# Tuning a nanobody against a helix-turn-helix protein

The target is a sigma factor-like helix-turn-helix DNA-binding protein from Flavobacteriaceae, or possibly one domain of it.

Target sequence: MKTYSYDVPQDIFIRYQKAFEQVLDARHYEILRLRVEDGLGFSEIAKLYGLSTEYIRQCAELTFETLEQTGYVGKRVISK

Starting nanobody: QVKLEESGGGLVQAGGSLRLSCAASERTFSRYEMAWFRQAPGAEREFVAVISGRLGNPYYADSVKGRFTISRDNAKVTVYLQMNNLKREDTAVYFCAVLGAGLRPQDPSDYDYWGQGTQVTVSS

Structure prediction before any mutation:
Amino acid sequence: MKTYSYDVPQDIFIRYQKAFEQVLDARHYEILRLRVEDGLGFSEIAKLYGLSTEYIRQCAELTFETLEQTGYVGKRVISK
Amino acid sequence: QVKLEESGGGLVQAGGSLRLSCAASERTFSRYEMAWFRQAPGAEREFVAVISGRLGNPYYADSVKGRFTISRDNAKVTVYLQMNNLKREDTAVYFCAVLGAGLRPQDPSDYDYWGQGTQVTVSS
Repeated sequence: MKTYSYDVPQDIFIRYQKAFEQVLDARHYEILRLRVEDGLGFSEIAKLYGLSTEYIRQCAELTFETLEQTGYVGKRVISK
Repeated sequence: QVKLEESGGGLVQAGGSLRLSCAASERTFSRYEMAWFRQAPGAEREFVAVISGRLGNPYYADSVKGRFTISRDNAKVTVYLQMNNLKREDTAVYFCAVLGAGLRPQDPSDYDYWGQGTQVTVSS
């Protein structure tokens, strides 16, 4: 079973930050920013928002999928 | 400057269903979270459900999971709450709200814009 990285590289985030604000929902953009700029994990963001860690992870996955569909990122296989 | 208009409330027997609607006057809200809260007499406002903007992923209070469904129509900037299997404890004024820059979707103090509310009364 393949697993994939859903992380957005920092150089990609910096380059396309304005475009990401336009195509992403506000919460999804802020989760992305907190992970890339501030290095926060999903559980830290979940505590900040009063939401579950699983919900924050779902938001990050939807963000990555949205950016993938628009051509800004591609899935990377995580080595076993 | 933003107007949120709820509708669809009323009187319903326990076990029944209602569908609430909330129309927003500003198209820019399509990217922000919209939520339902409710307030029973003598109680604080209680989080019910929130839905993300264009991606449409919902989050529910435990007390309504499996019975309520939040959805939205971004073309009309309208959010809905389908309430099934209603119980007496669901009796409340239901409020639509928009979370602009706020962080905590379950905290009513973080919401910038509120509707006037619509009454839902569940009889036994």

The site is largely helical, with loops around target D25 and L51. Initially, the binder's CDR1 meets target E21, A26 and R27, its CDR2 reaches from target D25 and H28 to Y55 and L62, and its CDR3 covers target R27 and L48 through L51.

Numbering is sequential along each chain, with no antibody scheme, and mutations are always in the binder. All structures and outcomes here are computed predictions, untested by experiment. Each mutant is made from and compared with the working design, the best so far.

## Y59→R

Would Y59→R count as an affinity-maturing mutation?

Prediction: No, it erodes affinity. Binder Y59 in CDR2 lies against target L51 and Y55, whereas the arginine mutant cannot be placed reliably. A flexible, charged side chain probably suits this hydrophobic patch less than a ring does.

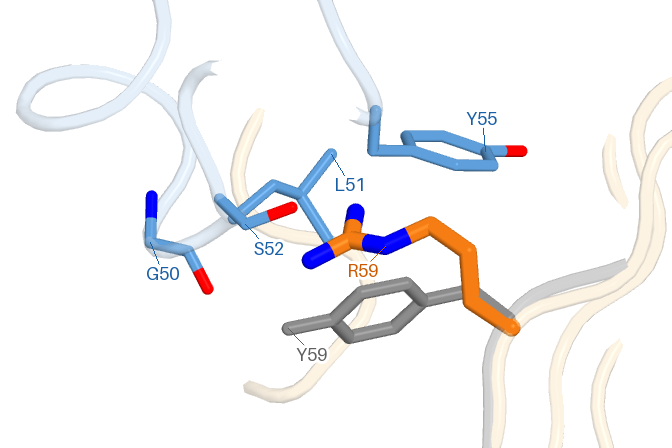
Y59→R overlaid on the earlier pose, with the old side chain gray, the new one orange and target residues, including L51 and Y55, blue. These views use one predicted model apiece and draw its polar contacts as dashes; only those that persist from model to model count as bonds in the text.

## L103→P

Would the L103→P mutant bind better or worse than the working design?

Prediction: Neither; about the same. Proline preserves this CDR3 position's backbone hydrogen bond to target R27 and its packing against target Y49, suggesting that leucine itself is dispensable. Some contacts shift elsewhere, and leucine stays.

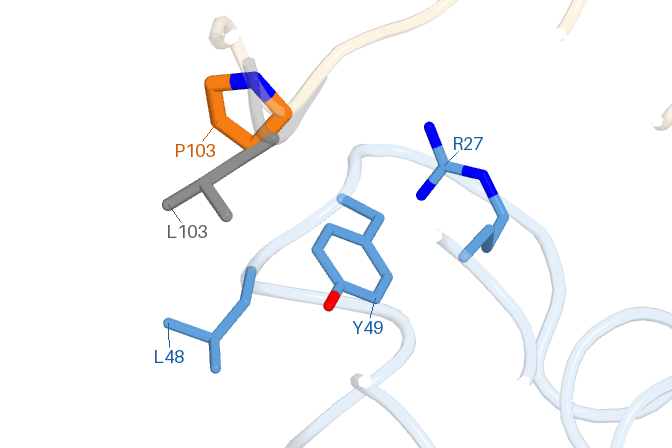
L103→P beside target R27, L48 and Y49.

## P105→T

What does P105→T do to the strength of the complex?

Prediction: It weakens it. Binder P105 in CDR3 rests against target R27 and L51; with threonine, the binding geometry is uncertain. Proline may supply both a packing surface and a useful backbone restraint.

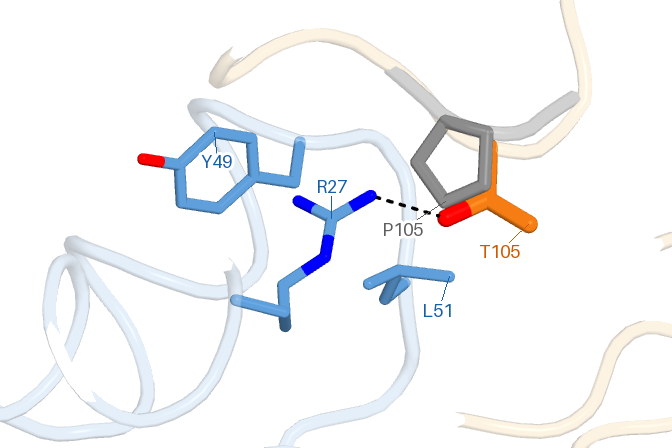
P105→T near target R27, Y49 and L51.

## G102→P

What is the binding consequence of G102→P?

Prediction: Enhanced binding. The CDR3 glycine only grazes target R27, while proline nestles against target A26, R27 and E30 and forms a backbone hydrogen bond to R27. Added surface and a stiffer loop plausibly outweigh losses elsewhere, including binder L103's packing against target Y49. The working design adopts P102.

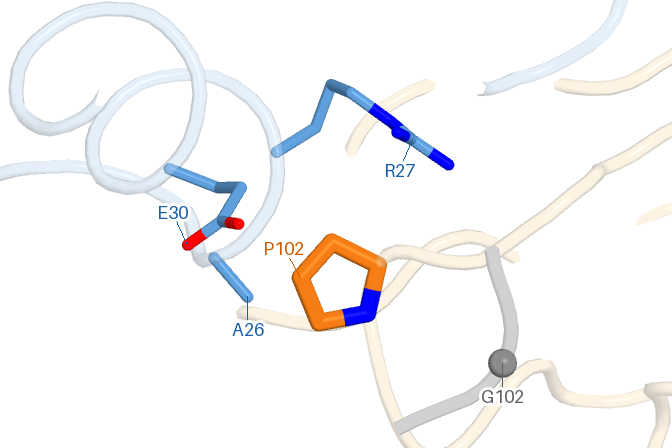
G102→P near target A26, R27 and E30, with the old binder overlaid on the new pose.

## Y59→R alongside P102

With binder P102 in place, would Y59→R mature affinity?

Prediction: No, it erodes affinity sharply. Again no dependable pose emerges. The altered CDR3 apparently cannot compensate for removing the ring that covers target L51 and Y55.

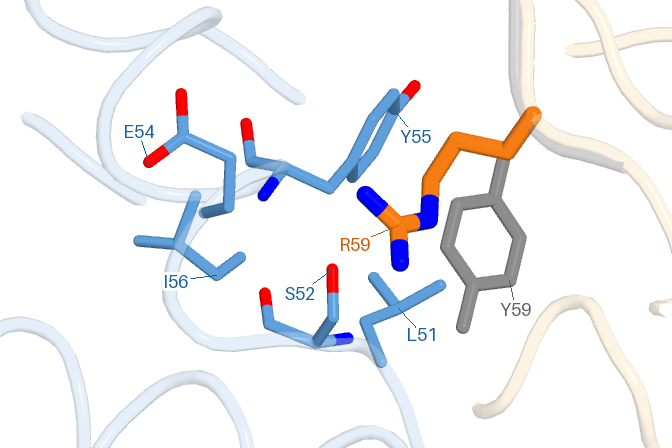
Y59→R overlaid on the earlier pose, near target L51, E54 and Y55.

## R31→K

Would the R31→K mutant bind better or worse than the working design?

Prediction: About equally well. Lysine retains this CDR1 position's backbone hydrogen bond with target A26 but loses the packing there and the bond to target E21's backbone. Binder Y59 gains a bond to target S52's backbone. Arginine's extra contacts seem expendable, though R31 stays.

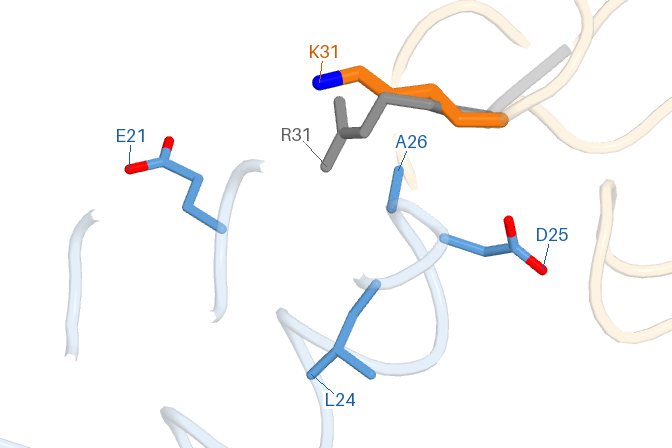
R31→K beside target E21 and A26.

## N57→Q

What does N57→Q do to the strength of the complex?

Prediction: It strengthens it greatly. Both CDR2 amides hydrogen-bond to target H28 and touch target H28, Y55 and C59. Glutamine, one methylene longer, also reaches target L62 and trades a hydrogen bond with target Y55 for one to target Q58's backbone. That reach probably improves the fit between the helices.

Elsewhere, binder S52 engages target D25, while binder R31 releases target E21 and A26. Q57 is carried forward.

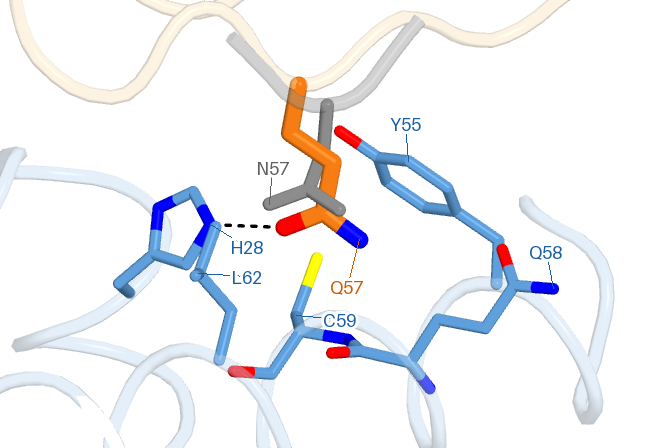
N57→Q among target H28, Y55, Q58, C59 and L62.

## R104→M

How does R104→M affect binding?

Prediction: Reduced binding. Either CDR3 side chain leans on target Y49, and binder L55 even gains contact with target L24, so the contacts do not explain the decline.

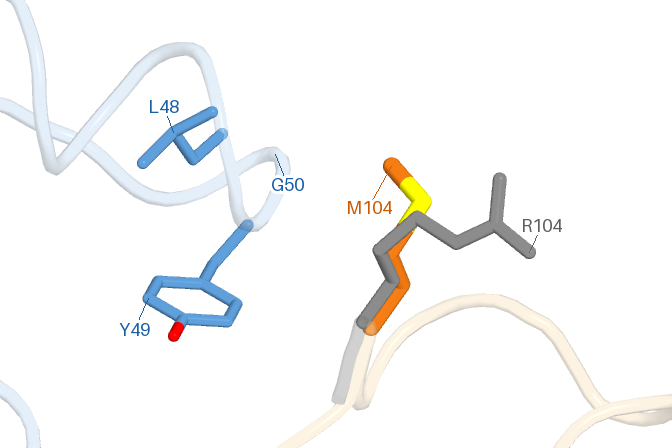
R104→M beside target L48, Y49 and G50.

## L55→M and A101→K

Would L55→M and A101→K together mature affinity?

Prediction: Yes, they do. In CDR2, methionine keeps leucine's backbone hydrogen bond to target D25 and its packing against target D25, H28 and L62, and adds target L24. Binder position 101 in CDR3 makes no lasting contact as alanine or lysine. Methionine's flexible reach is a plausible cause, but neither mutation is tested alone. Both join the working design.

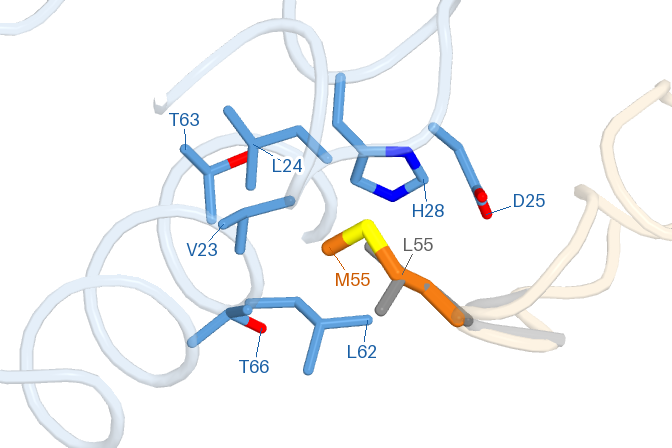
L55→M among target L24, D25, H28 and L62.

## P102→T and R104→Y

Would a mutant combining P102→T and R104→Y bind better or worse?

Prediction: Far worse than the working design. Proline sits against target A26 and R27, whereas threonine merely brushes R27. Tyrosine maintains arginine's contact with target Y49. Lost proline packing may matter, but the two effects cannot be separated.

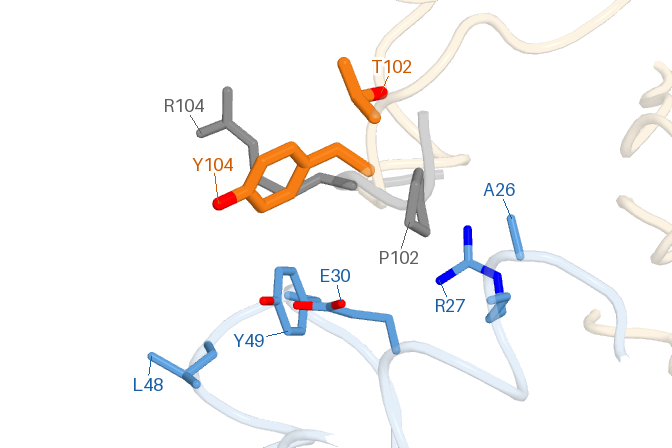
P102→T and R104→Y near target A26, R27 and Y49.

## E33→A

What does E33→A do to the strength of the complex?

Prediction: It weakens it severely. Binder E33 in CDR1 lies against target R27 and forms a salt bridge with it. Alanine lacks both the reach and the charge, which probably explains why this mutant finds no convincing pose.

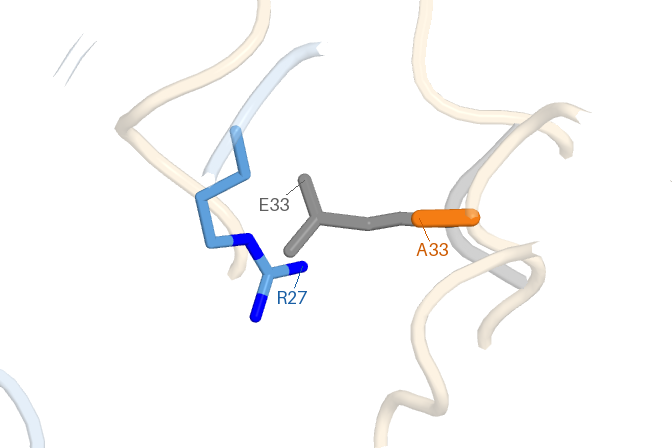
E33→A beside target R27.

## Y59→Q

What is the binding consequence of Y59→Q?

Prediction: Greatly reduced binding. Glutamine still touches target Y55 but loses target L51 and the hydrogen bond to target S52's backbone. Binder P105 and Q106 also lose contacts, although binder R31 gains some. Together with the arginine mutants, this suggests that the patch needs tyrosine's broad aromatic face.

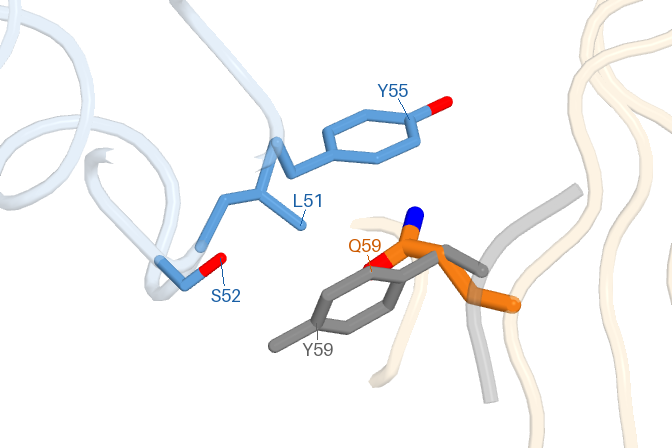
Y59→Q beside target L51, S52 and Y55.

## G53→K

Would G53→K count as an affinity-maturing mutation?

Prediction: No, affinity falls steeply. Binder G53 hydrogen-bonds to target D25 through its backbone, and the lysine mutant has no trustworthy placement. Although lysine could pair with aspartate in principle, this CDR2 turn may require glycine's small size or backbone freedom.

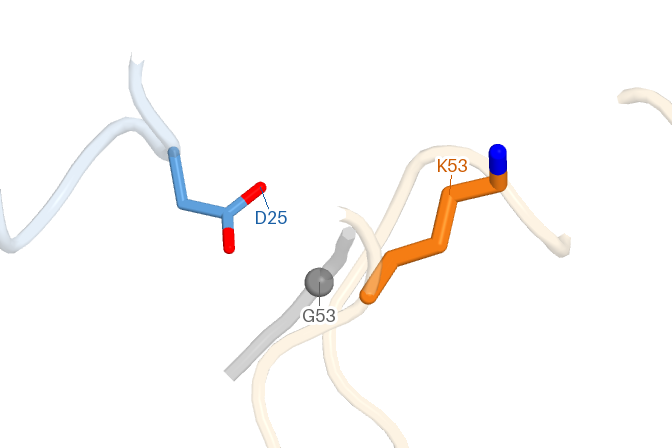
G53→K beside target D25.

## L103→I and P105→V

Would a mutant combining L103→I and P105→V bind better or worse?

Prediction: Much worse than the working design. Isoleucine preserves the backbone hydrogen bond to target R27. Valine keeps proline's contact with target L51 but loses R27. This echoes P105→T, although either β-branched residue could strain the loop.

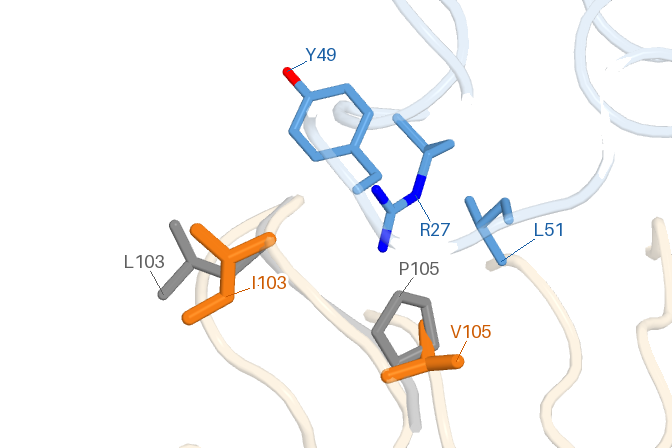
L103→I and P105→V near target R27, Y49 and L51.

## S52→N

What does S52→N in the binder's CDR2 do to the strength of the complex?

Prediction: Nothing notable. Serine's hydrogen bond to target D25 gives way to one with target Y55, plus packing against target H28. Binder Q57 stops packing against those same two residues, so gains and losses may cancel. Serine stays.

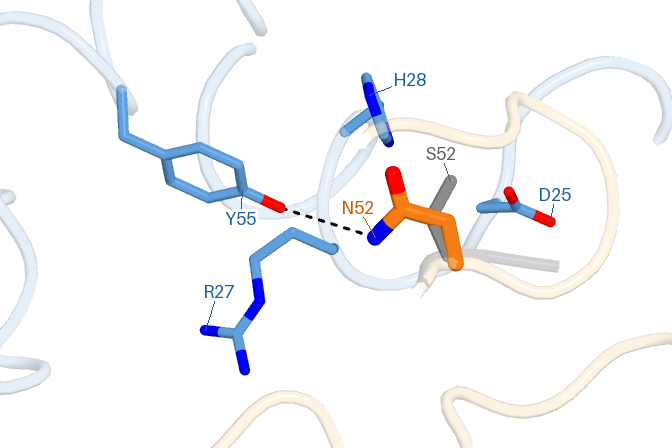
S52→N among target D25, H28 and Y55.

## S52→L

How does S52→L affect binding?

Prediction: Greatly reduced binding. Leucine's side chain cannot replace serine's hydrogen bond to target D25, and the mutant's pose is uncertain. Since similarly sized asparagine is tolerated, polarity or shape probably matters more than size alone.

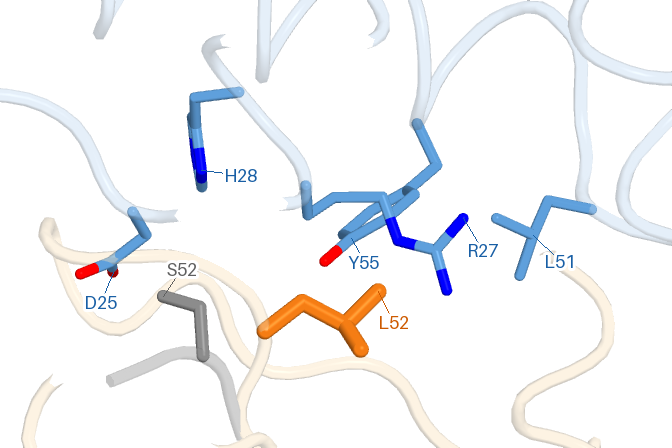
S52→L overlaid on the earlier pose, near target D25, H28 and Y55.

## E33→Q

Would E33→Q mature affinity?

Prediction: No, it erodes affinity severely. Glutamine has nearly glutamate's shape but cannot form the salt bridge to target R27, and no reliable pose results. Read alongside E33→A, this points to the negative charge as the essential feature.

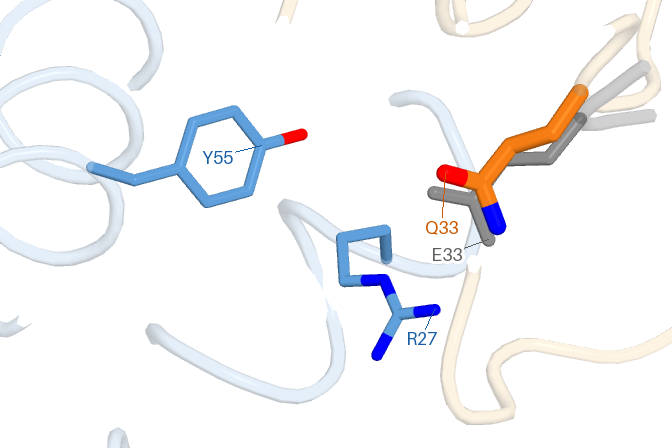
E33→Q near target R27 and Y55.

## What this target wants from a binder

The best design carries L55→M, N57→Q, A101→K and G102→P. Its interface is modelled with confidence, and it is predicted to bind far better than the starting nanobody.

Final sequence: QVKLEESGGGLVQAGGSLRLSCAASERTFSRYEMAWFRQAPGAEREFVAVISGRMGQPYYADSVKGRFTISRDNAKVTVYLQMNNLKREDTAVYFCAVLGKPLRPQDPSDYDYWGQGTQVTVSS

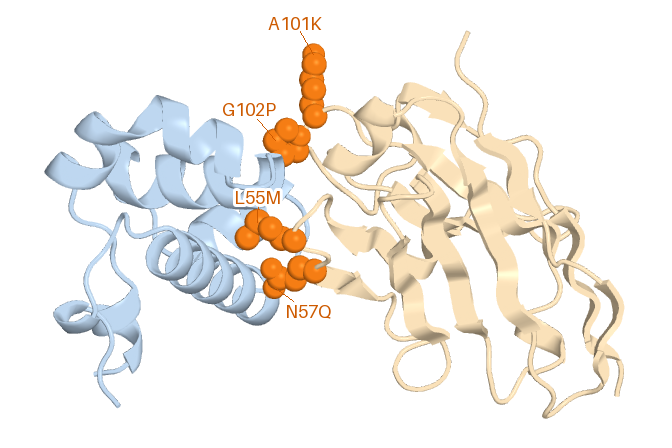
The final complex, with the target pale blue, the binder pale orange and side chains that differ from the start as orange spheres.

Around target R27, the predictions favor a negative charge at binder position 33 and proline packing at 102 and 105. Along target H28 and L62, they favor glutamine's longer amide at binder 57, with methionine at 55 supported only in combination with K101. Target L51 and Y55 suit an aromatic tyrosine at binder 59. Target D25 suits backbone hydrogen bonds from CDR2, with glycine at binder 53 and a small polar residue at 52. Beside target Y49, arginine is preferred to methionine at binder 104, for unclear reasons.

Within the binder, the predictions tolerate lysine at 31 and proline at 103. They argue against neutralizing E33, replacing Y59 with a flexible polar side chain, putting lysine at 53 or leucine at 52, and giving up the prolines at 102 and 105.